# Mutating a minibinder against a LAGLIDADG homing endonuclease

The target is a LAGLIDADG homing endonuclease from Flavobacteriaceae, or possibly one domain of it.

Target sequence: MGIKNQRPHLSSLETGWNKFWKDFWSGTKPTIEASWCKTGRINQGLKTKITISINSIISHHRTKFKIGKTGDAYIRGDKKDYRNDYHFMYLLYKSKSSSYVSELEEHYIEKYMKSHPKANQNKRVRAPGKKMYSYDGYYYLYIVCTDE

Starting binder: HLSLEEALEESAEDLKEHRRRVEELGQRIADAVMRGEMTEEEGIRLFRRIFGEEYVPGFREILEEYREANQ

All structures and binding effects here are model predictions, and experiments might show something different.

## R19->N + Y66->F

With R19->N + Y66->F, binding was expected to fall relative to the starting design. In the binder's first helix, R19 had lain against target W25 and formed a salt bridge with D78, while Y66, in the third helix, touched target L13. The candidate could not be placed reliably. Losing arginine's charge and reach was a plausible cause, but the missing tyrosine hydroxyl may also have mattered.

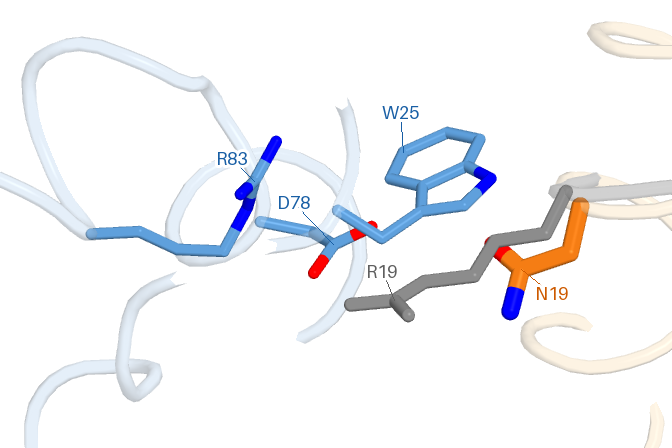
R19->N overlaid on the earlier pose near target W25, D78 and R83, with the old side chain gray, the new one orange and target residues blue. In every panel, a dashed line is a polar contact in that particular model; the text follows the consensus of the predictions, so the two can differ.

## E23->S + F47->Q

The model estimated that E23->S + F47->Q sharply diminished binding. Binder E23 had rested on target W21 and hydrogen-bonded to W25, and F47, in the second helix, had met target F20. No dependable pose emerged. Serine probably fell short of the tryptophans and glutamine was a polar substitute for a ring, though their effects could not be separated.

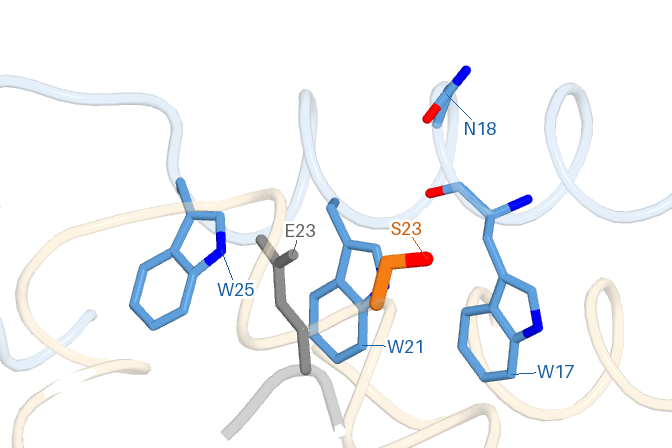
E23->S overlaid on the earlier pose near target W17, N18, W21 and W25.

## L8->Q + E23->D

The binder with L8->Q + E23->D was predicted to bind far less tightly than the starting design, and its position was uncertain. Binder L8 had offered a hydrophobic surface to target Y74. Aspartate kept the charge of E23 but is a carbon shorter, so reach toward target W25 may have mattered, as may the loss of leucine.

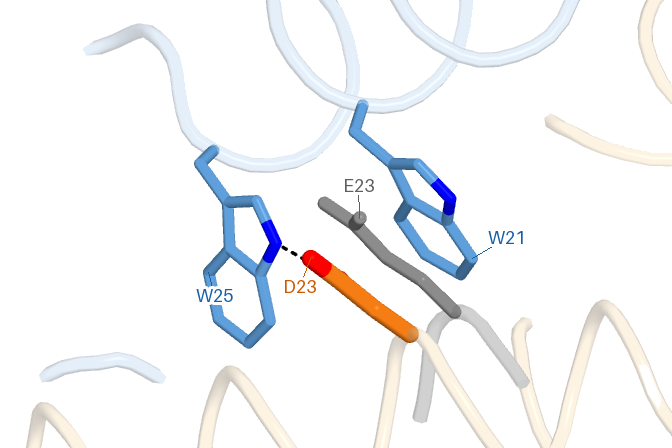
E23->D with target W21 and W25.

## F51->A

For F51->A, predicted affinity was lower. Binder F51, in the second helix, had nestled against target W21 and F24, and without its ring the model found no convincing pose. A methyl group presumably left too much of that aromatic surface uncovered.

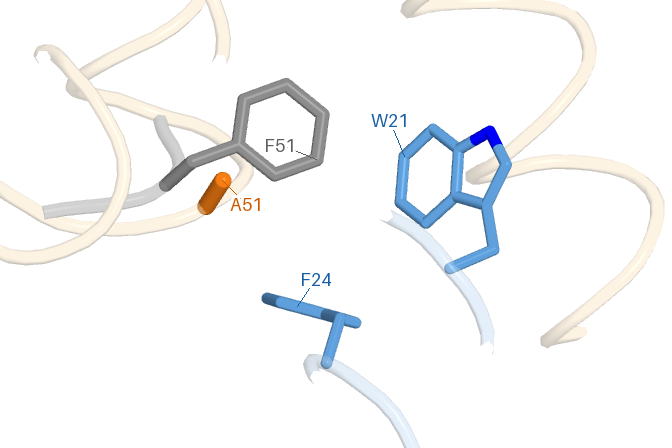
F51->A with target W21 and F24.

## A69->T

A69->T produced essentially no change in computed affinity. Near the binder's C terminus, alanine had grazed target H9, and threonine also brushed S12 and L13. Such glancing contacts apparently added little, and the starting design remained the best so far.

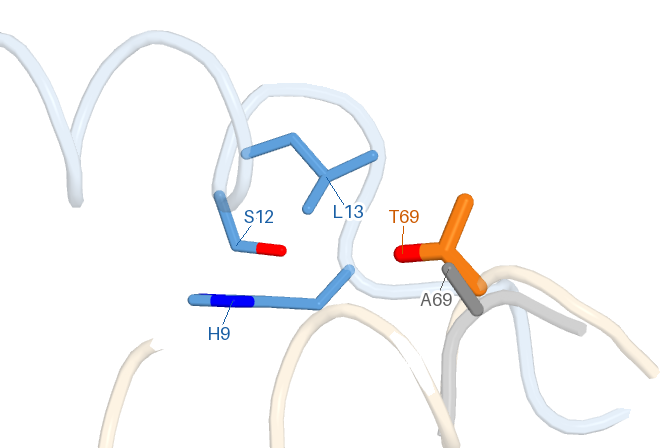
A69->T with target H9, S12 and L13.

## Y66->W

With Y66->W, binding was expected to decrease. Tyrosine had sat against target L13, whereas the tryptophan candidate had no trustworthy placement. The larger ring may have fitted poorly, or the hydroxyl, also absent in the earlier phenylalanine candidate, may have been useful.

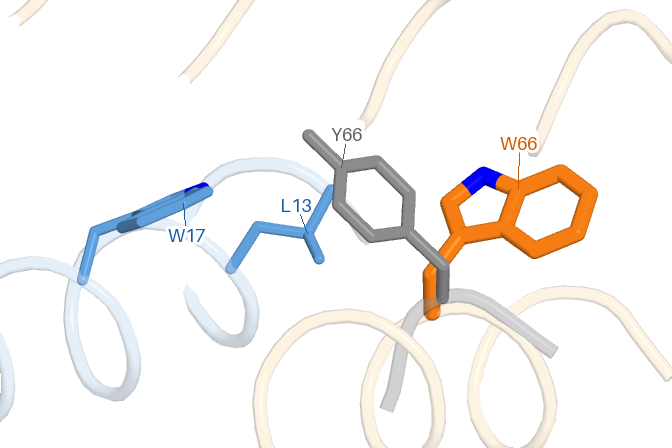
Y66->W overlaid on the earlier pose near target L13 and W17.

## R19->E + F59->Y

By the model's estimate, R19->E + F59->Y weakened binding, and the pose was left unresolved. Glutamate would face target D78 with a like charge instead of a salt bridge, even though it might suit nearby R83. In the third helix, tyrosine added a hydroxyl where binder F59 had met target W17. Either could have been costly.

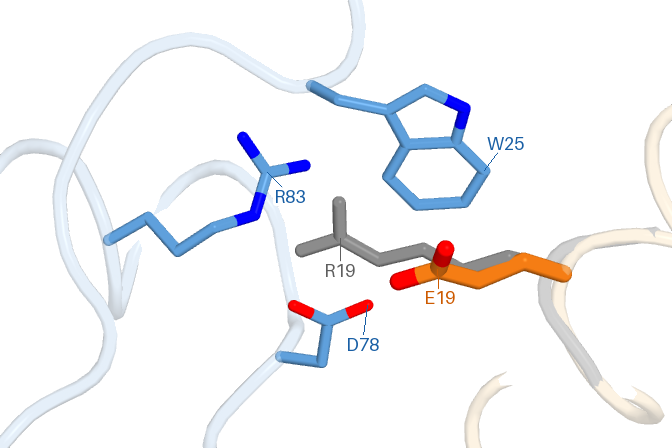
R19->E overlaid on the earlier pose near target W25, D78 and R83.

## F47->Q + F59->Y

The F47->Q + F59->Y candidate was predicted to bind much more weakly than the starting design and could not be positioned with confidence. Both mutations added polarity where binder phenylalanines had met target rings, F20 and W17 respectively. Both candidates containing F47->Q had now suffered large predicted losses, which cast suspicion on it without isolating it.

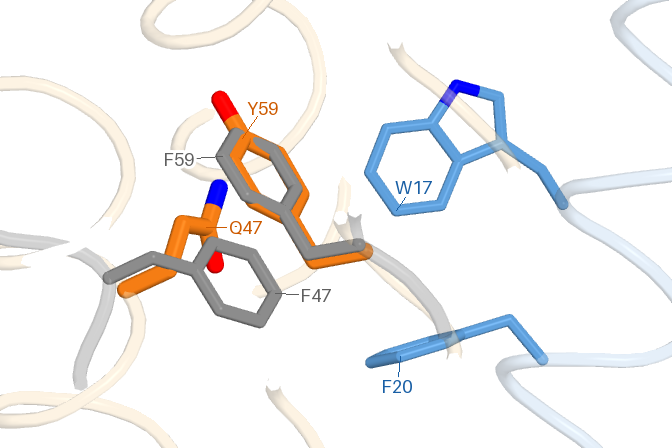
F47->Q + F59->Y overlaid on the earlier pose near target W17 and F20.

## D14->K

Predicted affinity was higher for D14->K. In the first helix, binder D14 had touched target Y135 while sitting close to the similarly charged D72. Lysine kept the tyrosine contact and removed that repulsion, the likeliest source of the gain. This became the best design so far and the parent of the next candidates.

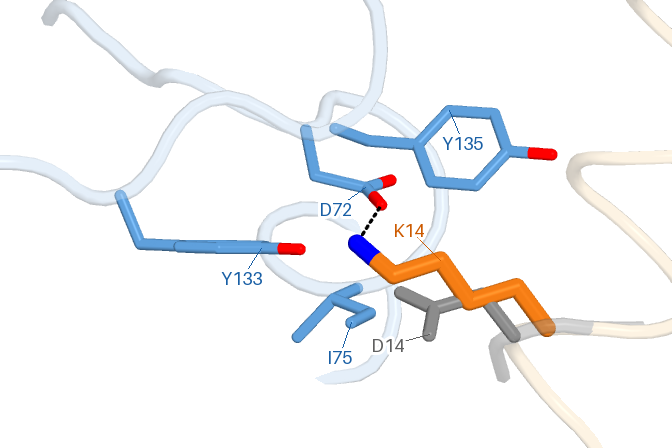
D14->K with target D72, I75, Y133 and Y135.

## I62->F

I62->F brought a loss of computed affinity. In the third helix, binder I62 had fitted against target G16 and W17. Phenylalanine kept W17 but traded G16 for L13, while binder V22 picked up target W21 and A69 picked up L13. Despite those additions, the ring perhaps fitted less snugly over the glycine than isoleucine had.

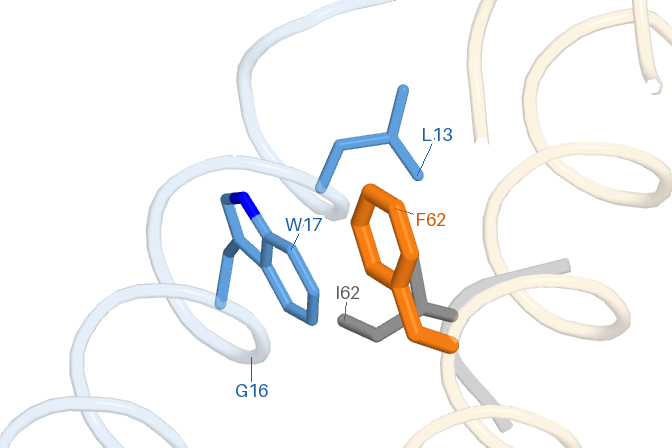
I62->F with target L13, G16 and W17.

## R35->L

With R35->L, binding was expected to stay level with the best design so far. Neither side chain, late in the binder's first helix, made a lasting contact with the target. The pose shifted, which the contacts did not explain, and the mutation was not kept.

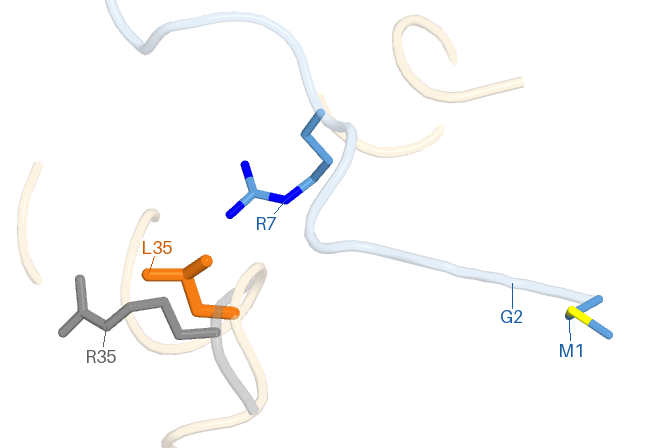
R35->L with target M1, G2 and R7.

## A69->L

The model estimated that A69->L left binding about the same. Alanine had only skimmed target P8 in the current design, whereas leucine settled against H9, S12 and L13. As with threonine, more contact at this end of the helix brought no clear predicted benefit, so alanine stayed.

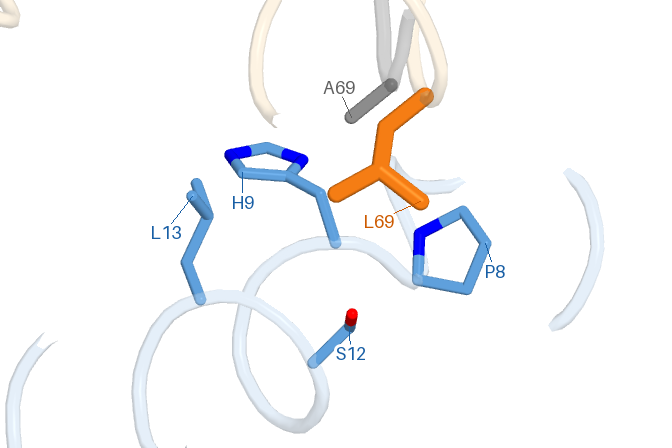
A69->L with target P8, H9, S12 and L13.

## G58->S

The binder with G58->S was predicted to bind about as tightly as the best design so far. Serine, in the third helix, turned a faint contact with target F20 into a fuller one, and binder I62 also reached that ring. A small polar group probably gained little from an aromatic partner, and glycine was retained.

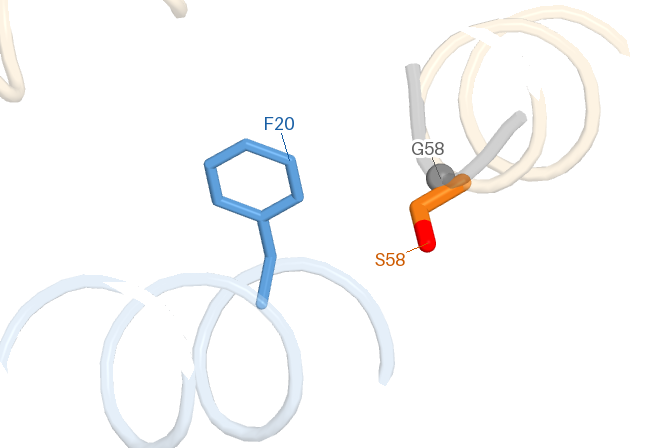
G58->S with target F20.

## Y55->M

For Y55->M, predicted affinity was higher than for the best design so far. Binder Y55, in the third helix, had lain against target F20 and F24. Methionine held both and reached K80, which tyrosine had touched in the starting design, and binder Y66 gained target W17. A flexible hydrophobic chain may have fitted these rings better than a rigid one. The mutation was carried forward alongside D14->K.

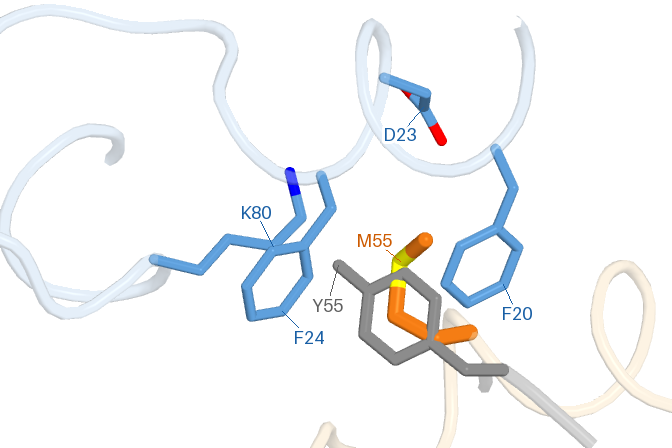
Y55->M with target F20, D23, F24 and K80.

## R19->P + E23->A

R19->P + E23->A caused a large loss of computed affinity, with no credible pose. These side chains could supply neither the salt bridge to target D78 nor the hydrogen bond to W25, and offered less surface to W21 and W25. Proline may also have distorted the first helix, so the cause could not be pinned on one position.

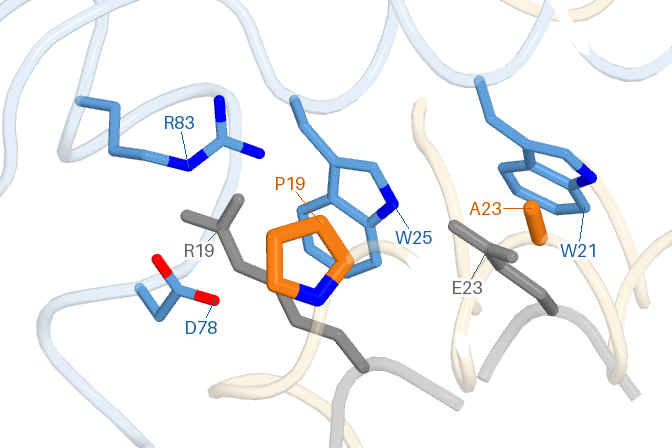
R19->P + E23->A overlaid on the earlier pose near target W21, W25, D78 and R83.

## S11->D + M34->E

With S11->D + M34->E, binding was expected to increase over the best design so far, and both mutations were kept. In the first helix, aspartate touched target Y74 as serine had, while position 34 had no persistent target contact before or after. Binder K14 gained target I75, and Y66 lost W17. D11 might have steadied K14 one turn away, but the contacts did not clearly explain the gain or assign it to either mutation.

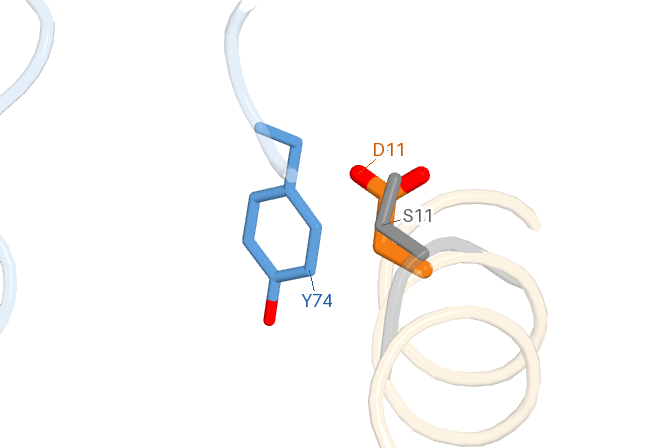
S11->D with target Y74.

## The resulting design

The best design overall carried S11->D + D14->K + M34->E + Y55->M and was predicted to bind far better than the start. In its confidently modelled interface, binder K14 formed a salt bridge with target D72.

Final binder: HLSLEEALEEDAEKLKEHRRRVEELGQRIADAVERGEMTEEEGIRLFRRIFGEEMVPGFREILEEYREANQ

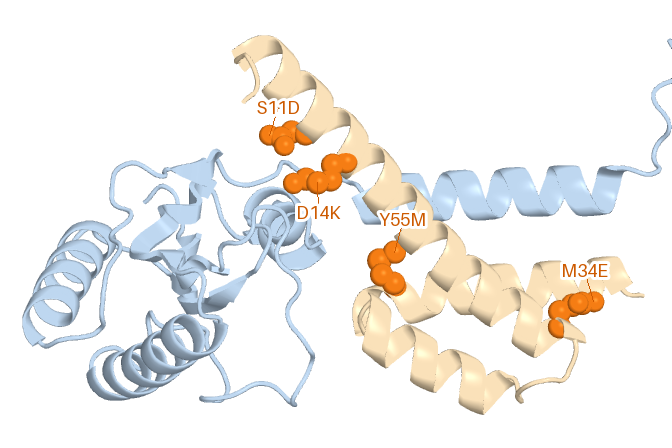
The whole final complex, with the target pale blue, the binder pale orange and the side chains that differ from the start as orange spheres.

## What this target wants from a binder

The predictions favored hydrophobic cover for the target's aromatic surface of W17, F20, W21 and F24. That meant a large ring at binder position 51, flexible methionine at 55 and isoleucine at 62. Phenylalanines at 47 and 59 also looked worth keeping, though they were changed only in pairs. Beside target L13, tyrosine was preferred to tryptophan at 66.

Along the first helix, the predictions favored lysine at 14 opposite target D72. They also supported keeping R19 for target D78 and W25, and the full length of E23 for W21 and W25, again on evidence from paired mutations. D11 and E34 were favored as a pair.

The changes to avoid, by these predictions, were an acid facing target D72, alanine at 51, bulkier rings at 62 or 66, and probably added polarity at 47 or 59. The substitutions tried at 35, 58 and 69 made little computed difference, even where they added contact.